The target is a phosphodiester glycosidase domain-containing protein from Catenulisporales.

Target sequence: MTNTGTGWRLSDADDAGVGYDGEQARRLIGSRFAWATAETWFAADDGRRLGVVTNGARAMVILVNGDDDPGEHLAAFGAEGESCGYILANGQSDTYADRDTVPLDTAGRAVAHLIDHGTWPDDVGVIADRGDPT

Starting minibinder sequence: RRRIRLARFPSPAYAYLEPIAELDDDDRAQFRVVDRLGGAPFLLTGTATLNPDGSFSAKNTTRRVTEEEAAR

The two are predicted to dock like this:
């Protein structure tokens, strides 16, 4: 058994036990658009799950810290408008507001940082999905 | 005839739709669903269009709501 030492594994492939470090995850995310499947999930040993859905230019990046946690997602707070073409694993095509996504290169860098260091880079926006209902 | 329901709600950022929805006259459905994630109530609203290949194209908005709003 080979483990990259990060405790993160790809959770949406046949070999779900394969460990990933940040560079490997970034490379996979950047190549997924060409594979017709734009949704990628990683799972950590501690129960966290990290999801990425891309349309080839931007990505929705989600971190769930446990089964009871609504989690958080990356944000581009200055972005206006929306983009389509986000293909989910079931073939569903979504449209998201650009402020709730980031450029694909940013997504790859942020995911790699999270996997390698356990935190988001300090230069990306994050929305906590627990929210304040008021 | 198809109906749409929320099949899975993996985070407030998006939801999987299931093709069991009855669609209106133009293959488009509007939906409003209150559901819970981590005990917190969320309101999911949106539209879905049935594509020729049987998949959905969707645009939805999710927001945290109060318990009072969730009960309506």
């Amino acid at each position: 058994m080979t483990n990259t030492g990060t405790g993160w594994r790809l959770s949406d492939a046949d070999d779900a036990g394969v460990g990933y470090d940040g560079e490997q995850a970034r490379r996979l995310i950047g190549s997924r658009f060409a594979w017709a499947t734009a949704e990628t999930w990683f799972a950590a040993d501690d129960g966290r799950r990290l999801g990425v859905v891309t349309n080839g230019a931007r990505a929705m990046v989600i971190l769930v810290n446990g089964d009871d946690d609504p989690g958080e997602h990356l944000a581009a707070f200055g972005a206006e408008g929306e983009s389509c073409g986000y293909i989910l694993a079931n073939g569903q095509s979504d449209t998201y507001a650009d402020r709730d996504t980031v450029p694909l290169d940013t997504a790859g860098r942020a995911v790699a940082h999270l996997i390698d260091h356990g935190t988001w880079p300090d230069d990306v926006g994050v929305i906590a999905d627990r929210g304040d209902p008021t | 005839r198809r109906r749409i329901r929320l099949a899975r709600f993996p985070s407030p950022a998006y939801a999987y739709l299931e093709p069991i929805a009855e669609l209106d006259d133009d293959d488009r459905a509007q939906f409003r669903v209150v559901d819970r994630l981590g005990g917190a109530p969320f309101l999911l609203t949106g539209t879905a269009t049935l594509n020729p290949d049987g998949s959905f194209s969707a645009k939805n908005t999710t927001r945290r709501v109060t318990e009072e709003e969730a009960a309506r």

All structures and changes in binding described here are a computational model's predictions, not experimental observations.

## Design 1: Arg64His

The starting minibinder is the first working design. Its Arg64, on strand 5, hydrogen bonds to the backbone of the target's Arg130 and Gly131 and rests against Pro133. Arg64His is predicted to be damaging. The variant cannot be placed reliably on the target, so its contacts are unknown, but histidine may be too short to reach the same backbone groups. Arg64 stays.

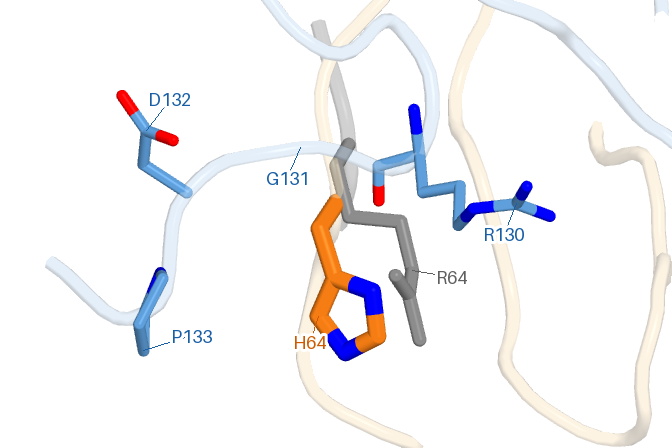
Arg64His beside target Arg130, Gly131, Asp132 and Pro133, with the old side chain gray, the new one orange and target residues blue. Each close-up shows one of several predicted models, with close polar atoms joined by dashes; the discussion ignores those that don't recur across predictions.

## Design 2: Pro10Tyr

Pro10Tyr alters a binder loop residue that has no consistent contact with the target. The mutation is predicted to be tolerated. The tyrosine only grazes the target's Ile62, Val64 and Pro70, probably burying too little surface to matter. The working design keeps proline.

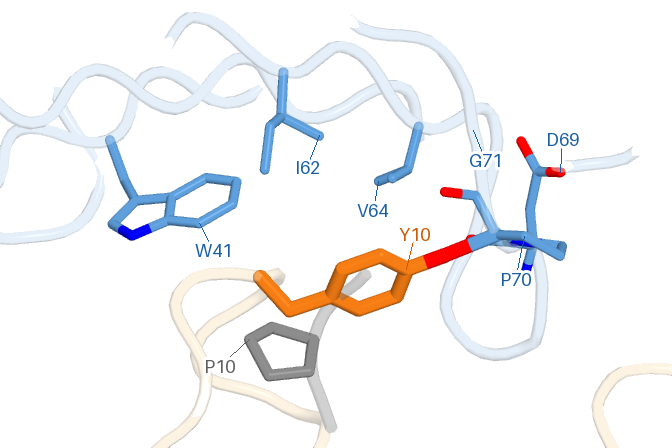
Pro10Tyr with target Trp41, Ile62, Val64, Asp69, Pro70 and Gly71.

## Design 3: Leu17Met

Leu17Met exchanges one hydrophobic side chain for another at a binder loop position with no lasting target contact. The prediction is that the exchange is tolerated. Methionine also stays clear of the target. Elsewhere, binder Arg64 gains contacts with the target's Asp132 and Thr134, while binder Lys59 loses its packing against the target's Glu82. These shifts may offset each other, and the mutation is not kept.

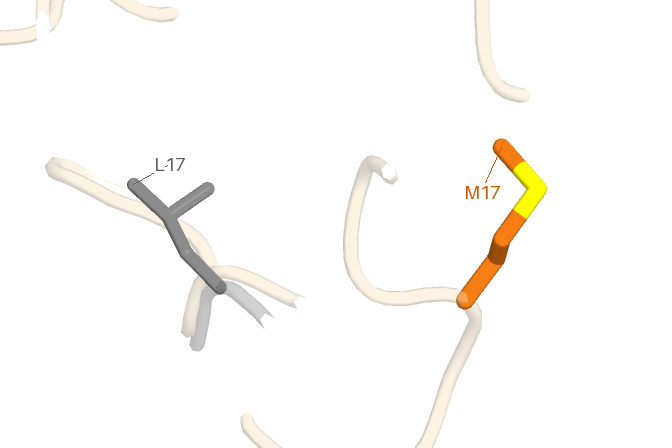
Leu17Met, with the old binder superimposed on the new pose and no target residue near enough to draw.

## Design 4: Pro10Arg and Phe42Tyr

Pro10Arg changes the unengaged loop proline, and Phe42Tyr adds a hydroxyl to a strand 4 ring that lies against the target's Pro70. Together they are predicted to be advantageous.

Arg10 hydrogen bonds to the backbone of target Pro70, and Tyr42 preserves the ring's packing. Binder Leu6 now meets the target's Gln92, while binder Arg64 trades its hydrogen bond to target Arg130 for a backbone one with Thr134. The added contacts may explain the gain, but neither mutation can be credited alone. Both enter the working design.

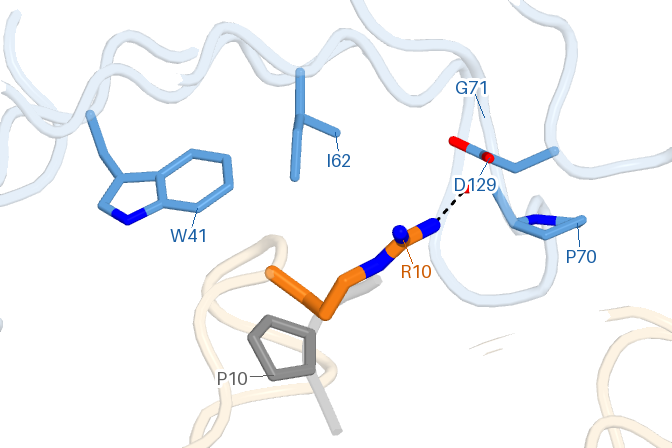
Pro10Arg with target Trp41, Ile62, Pro70, Gly71 and Asp129.

## Design 5: Lys59Glu

Binder Lys59, on strand 5, forms a salt bridge with the target's Glu82 and leans on Thr95. Lys59Glu, which reverses its charge, is predicted to be severely damaging. No dependable bound arrangement emerges. The likely cause is that an attractive ion pair gives way to two carboxylates that repel each other. Lysine is retained.

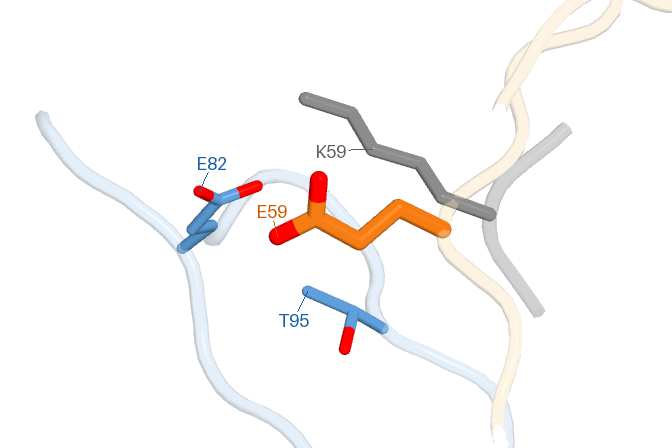
Lys59Glu with target Glu82 and Thr95.

## Design 6: Arg63Glu

Arg63Glu reverses another charge on strand 5, where the working design's arginine hydrogen bonds to the target's Thr134. The predicted effect is strongly damaging, and the binder's placement becomes uncertain. Glutamate cannot donate hydrogen bonds as arginine does, and its negative charge probably suits this acidic target poorly. Arg63 remains.

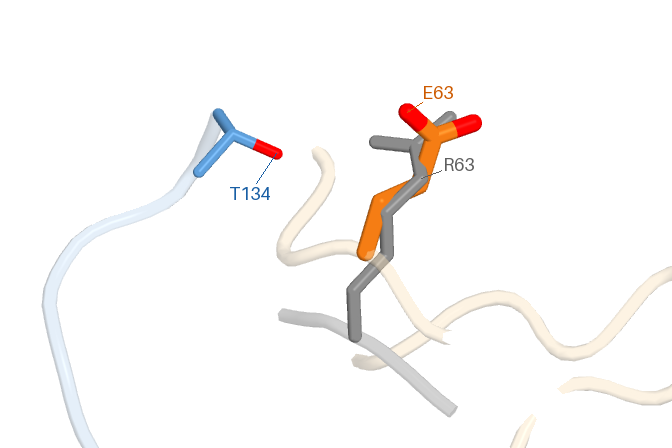
Arg63Glu near target Thr134, with the variant superimposed on the earlier design's pose.

## Design 7: Arg10Tyr

Arg10Tyr replaces the loop arginine that hydrogen bonds to the backbone of the target's Pro70. This design is predicted to be tolerated. Tyrosine settles against the target's Met60 and His73, and binder Pro12 picks up target Val64, so new packing may compensate for the lost bond. Since tyrosine also matches proline in design 2, arginine is not clearly the source of the gain in design 4. The working design is unchanged.

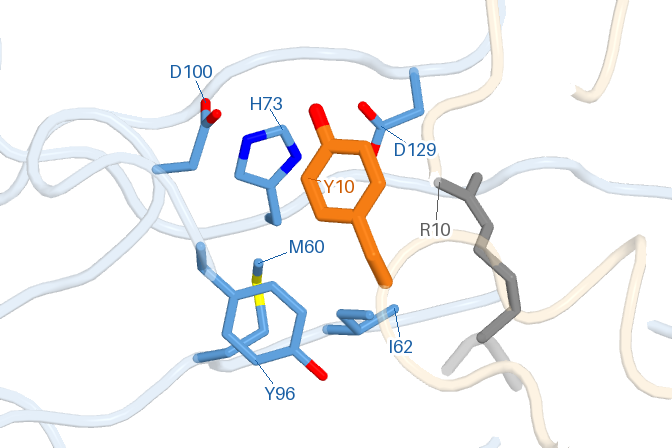
Arg10Tyr with target Met60, Ile62, His73, Tyr96, Asp100 and Asp129, the old binder overlaid on the new pose.

## Design 8: Thr62Phe

Thr62Phe puts an aromatic ring on strand 5, in place of a threonine with no regular target partner. It is predicted to be advantageous. The ring brushes the target's Pro70, and binder Leu37, on strand 3, gains contact with target Asp68. Extra nonpolar cover around this target loop may help, although so light a touch is an incomplete explanation. Phe62 is carried forward.

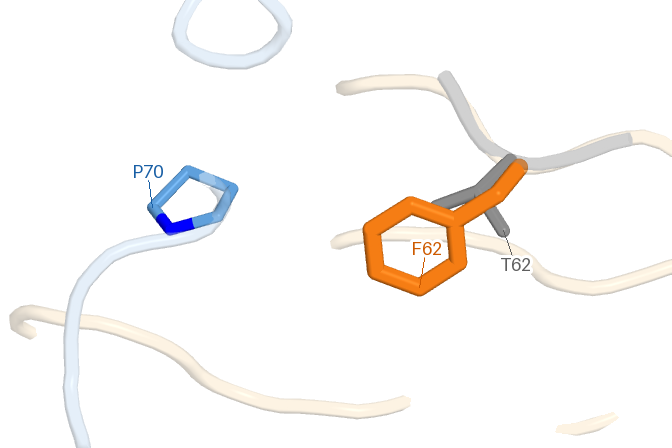
Thr62Phe with target Pro70.

## Design 9: Arg10Lys and Lys59Glu

This design combines Arg10Lys with Lys59Glu. In the working design, loop residue Arg10 now only skims the target's Trp41, Val64 and Pro70, while Lys59 still engages target Glu82 and Thr95. The pair is predicted to be severely damaging, and no trustworthy complex results. Lys59Glu alone has a large effect in design 5, so the charge reversal is probably sufficient, and the effect of Arg10Lys cannot be separated out. Neither is kept.

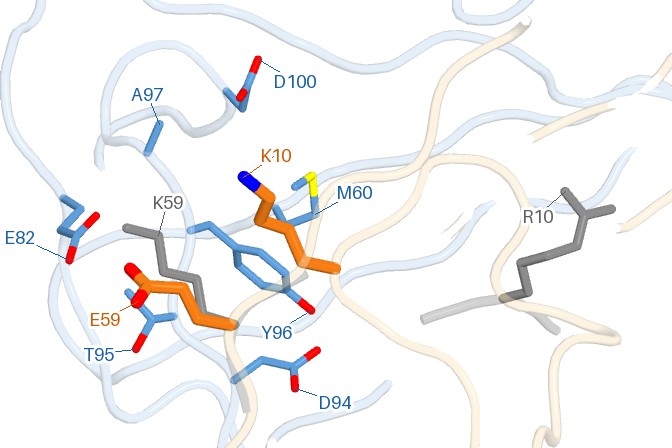
Arg10Lys and Lys59Glu overlaid on the earlier design's pose, with target residues including Met60, Glu82, Asp94 and Thr95.

## Design 10: Asn60His

Binder Asn60, on strand 5, makes glancing contact with the target's Asp94. Asn60His is predicted to be tolerated. Histidine forms a hydrogen bond to that aspartate, but such a bond may gain little when both partners must give up water to make it. The working design retains asparagine.

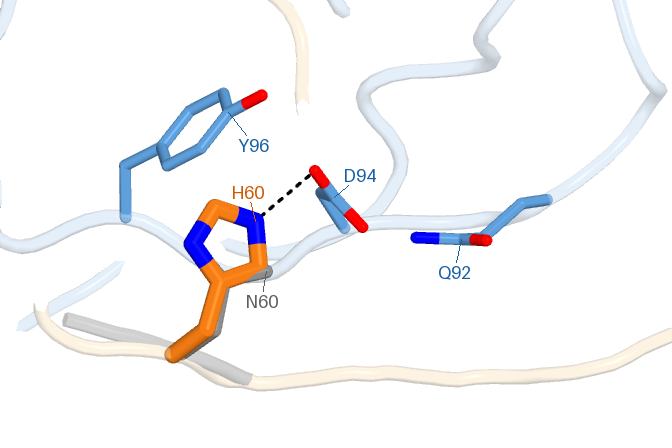
Asn60His with target Gln92, Asp94 and Tyr96.

## Design 11: Phe56Val

Phe56Val shrinks a strand 5 residue whose backbone hydrogen bonds to that of the target's Ser93. The model predicts an advantageous change. The backbone pairing persists and no new contact appears, so the contacts do not explain the gain. One possibility is that compact, beta-branched valine, which favors strand geometry, fits this pairing better. Val56 joins the working design.

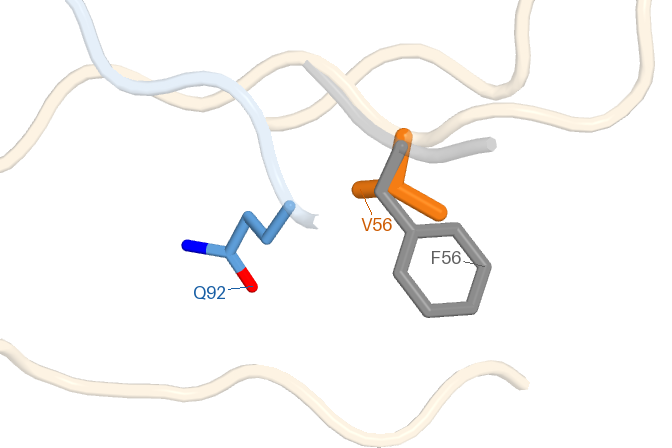
Phe56Val with target Gln92.

## Design 12: Leu17Pro

Leu17Pro returns to the binder loop leucine that has no persistent target contact. This mutation is predicted to be advantageous.

Proline does not engage the target either, but nearby binder residues do: Ala7 gains packing against the target's Gln92, Arg10 against its Pro70 and Ser11 against its Trp41. Arg10 also loses a salt bridge to target Asp129. Proline restricts the backbone as leucine and methionine do not, so it may help hold the preceding loop in a useful shape. The working design adopts Pro17.

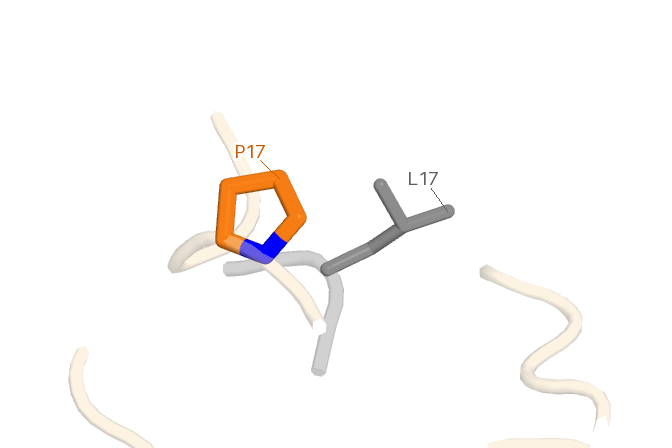
Leu17Pro, with no target residue close enough to show.

## Design 13: Arg36Asn

Arg36Asn removes a positive charge from strand 3, where the arginine lightly touches the target's Asp68. The substitution is predicted to be tolerated. Asparagine makes a similarly faint contact, and binder Tyr42 loses a hydrogen bond to the backbone of target Arg130. Neither that bond nor this charge appears essential. Arg36 stays in place.

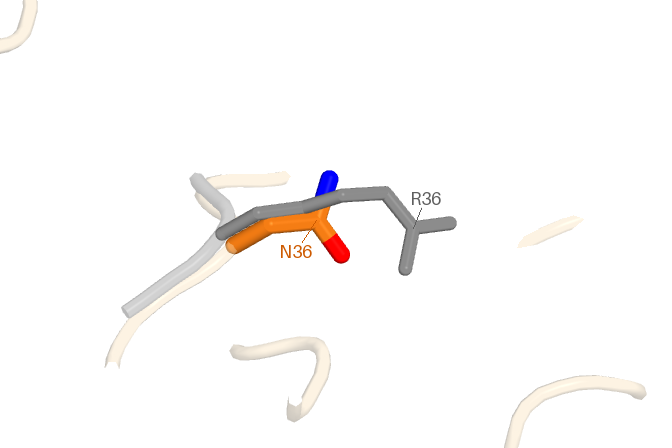
Arg36Asn, with no target residue within drawing range.

## Design 14: Phe9Lys

Phe9Lys changes a binder loop residue that nestles among the target's Glu39, Trp41, Gly51, Val52, Val53, Met60, Ile62 and Leu88. It is predicted to be damaging. Lysine reaches only target Met60, Ile62 and Tyr96, and binder Arg10 loses its packing against target Pro70. A slender, charged side chain probably fills this largely hydrophobic pocket poorly and is costly to bury. Phe9 is retained.

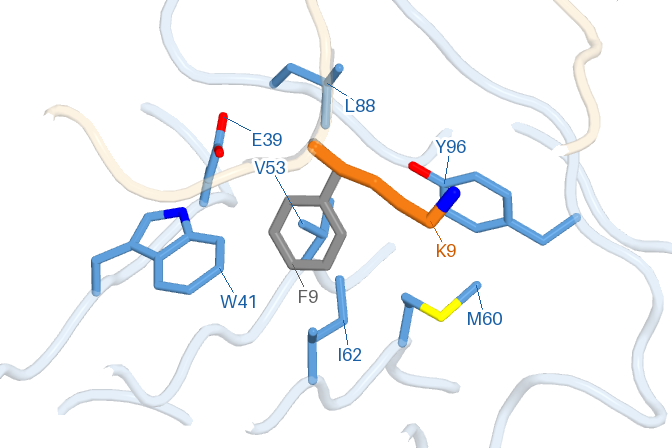
Phe9Lys with target Glu39, Trp41, Val53, Met60, Ile62, Leu88 and Tyr96.

## Design 15: Val56Phe and Val65Ile

Val56Phe is paired with Val65Ile. On strand 5, Val56 now rests against the target's Gln92 as well as pairing with its Ser93, whereas loop residue Val65 has no stable target contact. The combination is predicted to be strongly damaging.

Phe56 keeps the backbone bond but not the packing, and Ile65 remains unengaged. Binder Ala7 and Arg10 also lose their packing against target Gln92 and Pro70, respectively. The bulky ring may disturb the loop's fit, consistent with design 11, although Val65Ile could contribute. Both mutations are dropped.

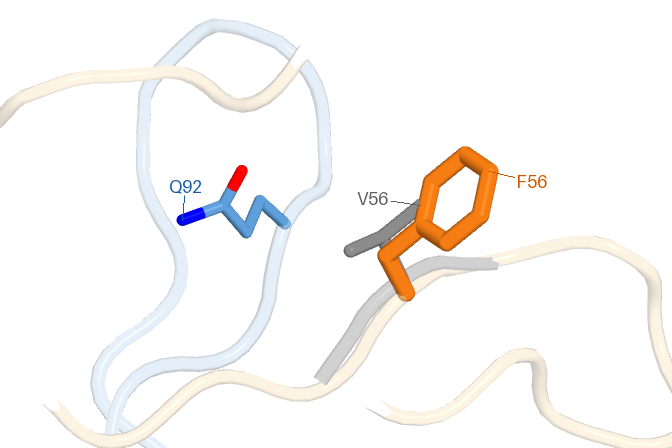
Val56Phe with target Gln92.

## Design 16: Ser11Ala and Lys59His

Ser11Ala removes the hydroxyl of a loop serine that hydrogen bonds to the target's Asp67 and sits against Trp41 and Arg49. Lys59His replaces the strand 5 partner of target Glu82 and Thr95. Jointly, they are predicted to be damaging.

Ala11 holds none of the serine's contacts. His59 still meets target Thr95 but offers Glu82 a hydrogen bond in place of a salt bridge, as expected of a mostly uncharged side chain. Either loss could be responsible, and neither mutation is adopted.

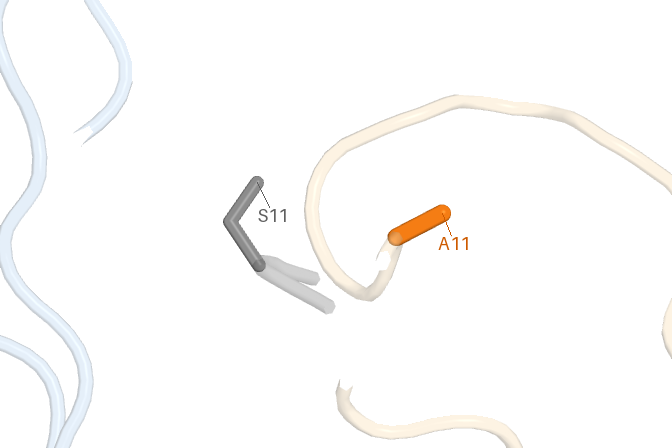
Ser11Ala, with the old binder superimposed on the new pose and no target residue near enough to draw.

## The final design

The best overall is design 12, which carries Pro10Arg, Leu17Pro, Phe42Tyr, Phe56Val and Thr62Phe. Together these are predicted to be highly advantageous relative to the start, and the interface is modelled with confidence.

Final sequence: RRRIRLARFRSPAYAYPEPIAELDDDDRAQFRVVDRLGGAPYLLTGTATLNPDGSVSAKNTFRRVTEEEAAR

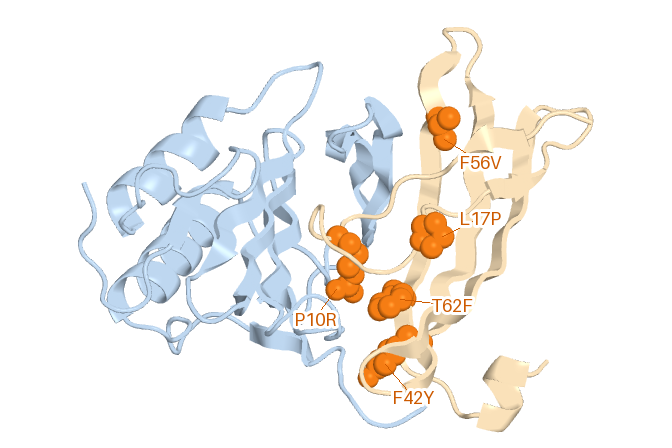
The whole final complex, with the target pale blue, the binder pale orange and side chains that differ from the start as orange spheres.

## What the target wants from a binder

The predictions favor a binder loop that places a large hydrophobic side chain, Phe9, in the pocket lined by the target's Trp41, Val53, Met60, Ile62 and Leu88. Beside it, small, polar Ser11 reaches target Asp67, and Pro17 appears to support the loop indirectly. Position 10 is more permissive, accepting arginine or tyrosine.

Along strand 5, binder Val56 and Ala58 pair with the target backbone at Ser93 and Thr95, with valine preferred over phenylalanine at 56. Long, positive side chains are favored at 59, for the salt bridge to target Glu82, and at 63 and 64, near the target's C-terminal residues. Binder Leu37, Tyr42 and Phe62 supply nonpolar and aromatic surface around target Pro70, while the backbone of binder Gly38 bonds to target Asp68.

The predictions argue most strongly against glutamate at binder positions 59 and 63, and against phenylalanine at 56 combined with isoleucine at 65. They also disfavor lysine at 9, histidine at 64, and the pairing of alanine at 11 with histidine at 59.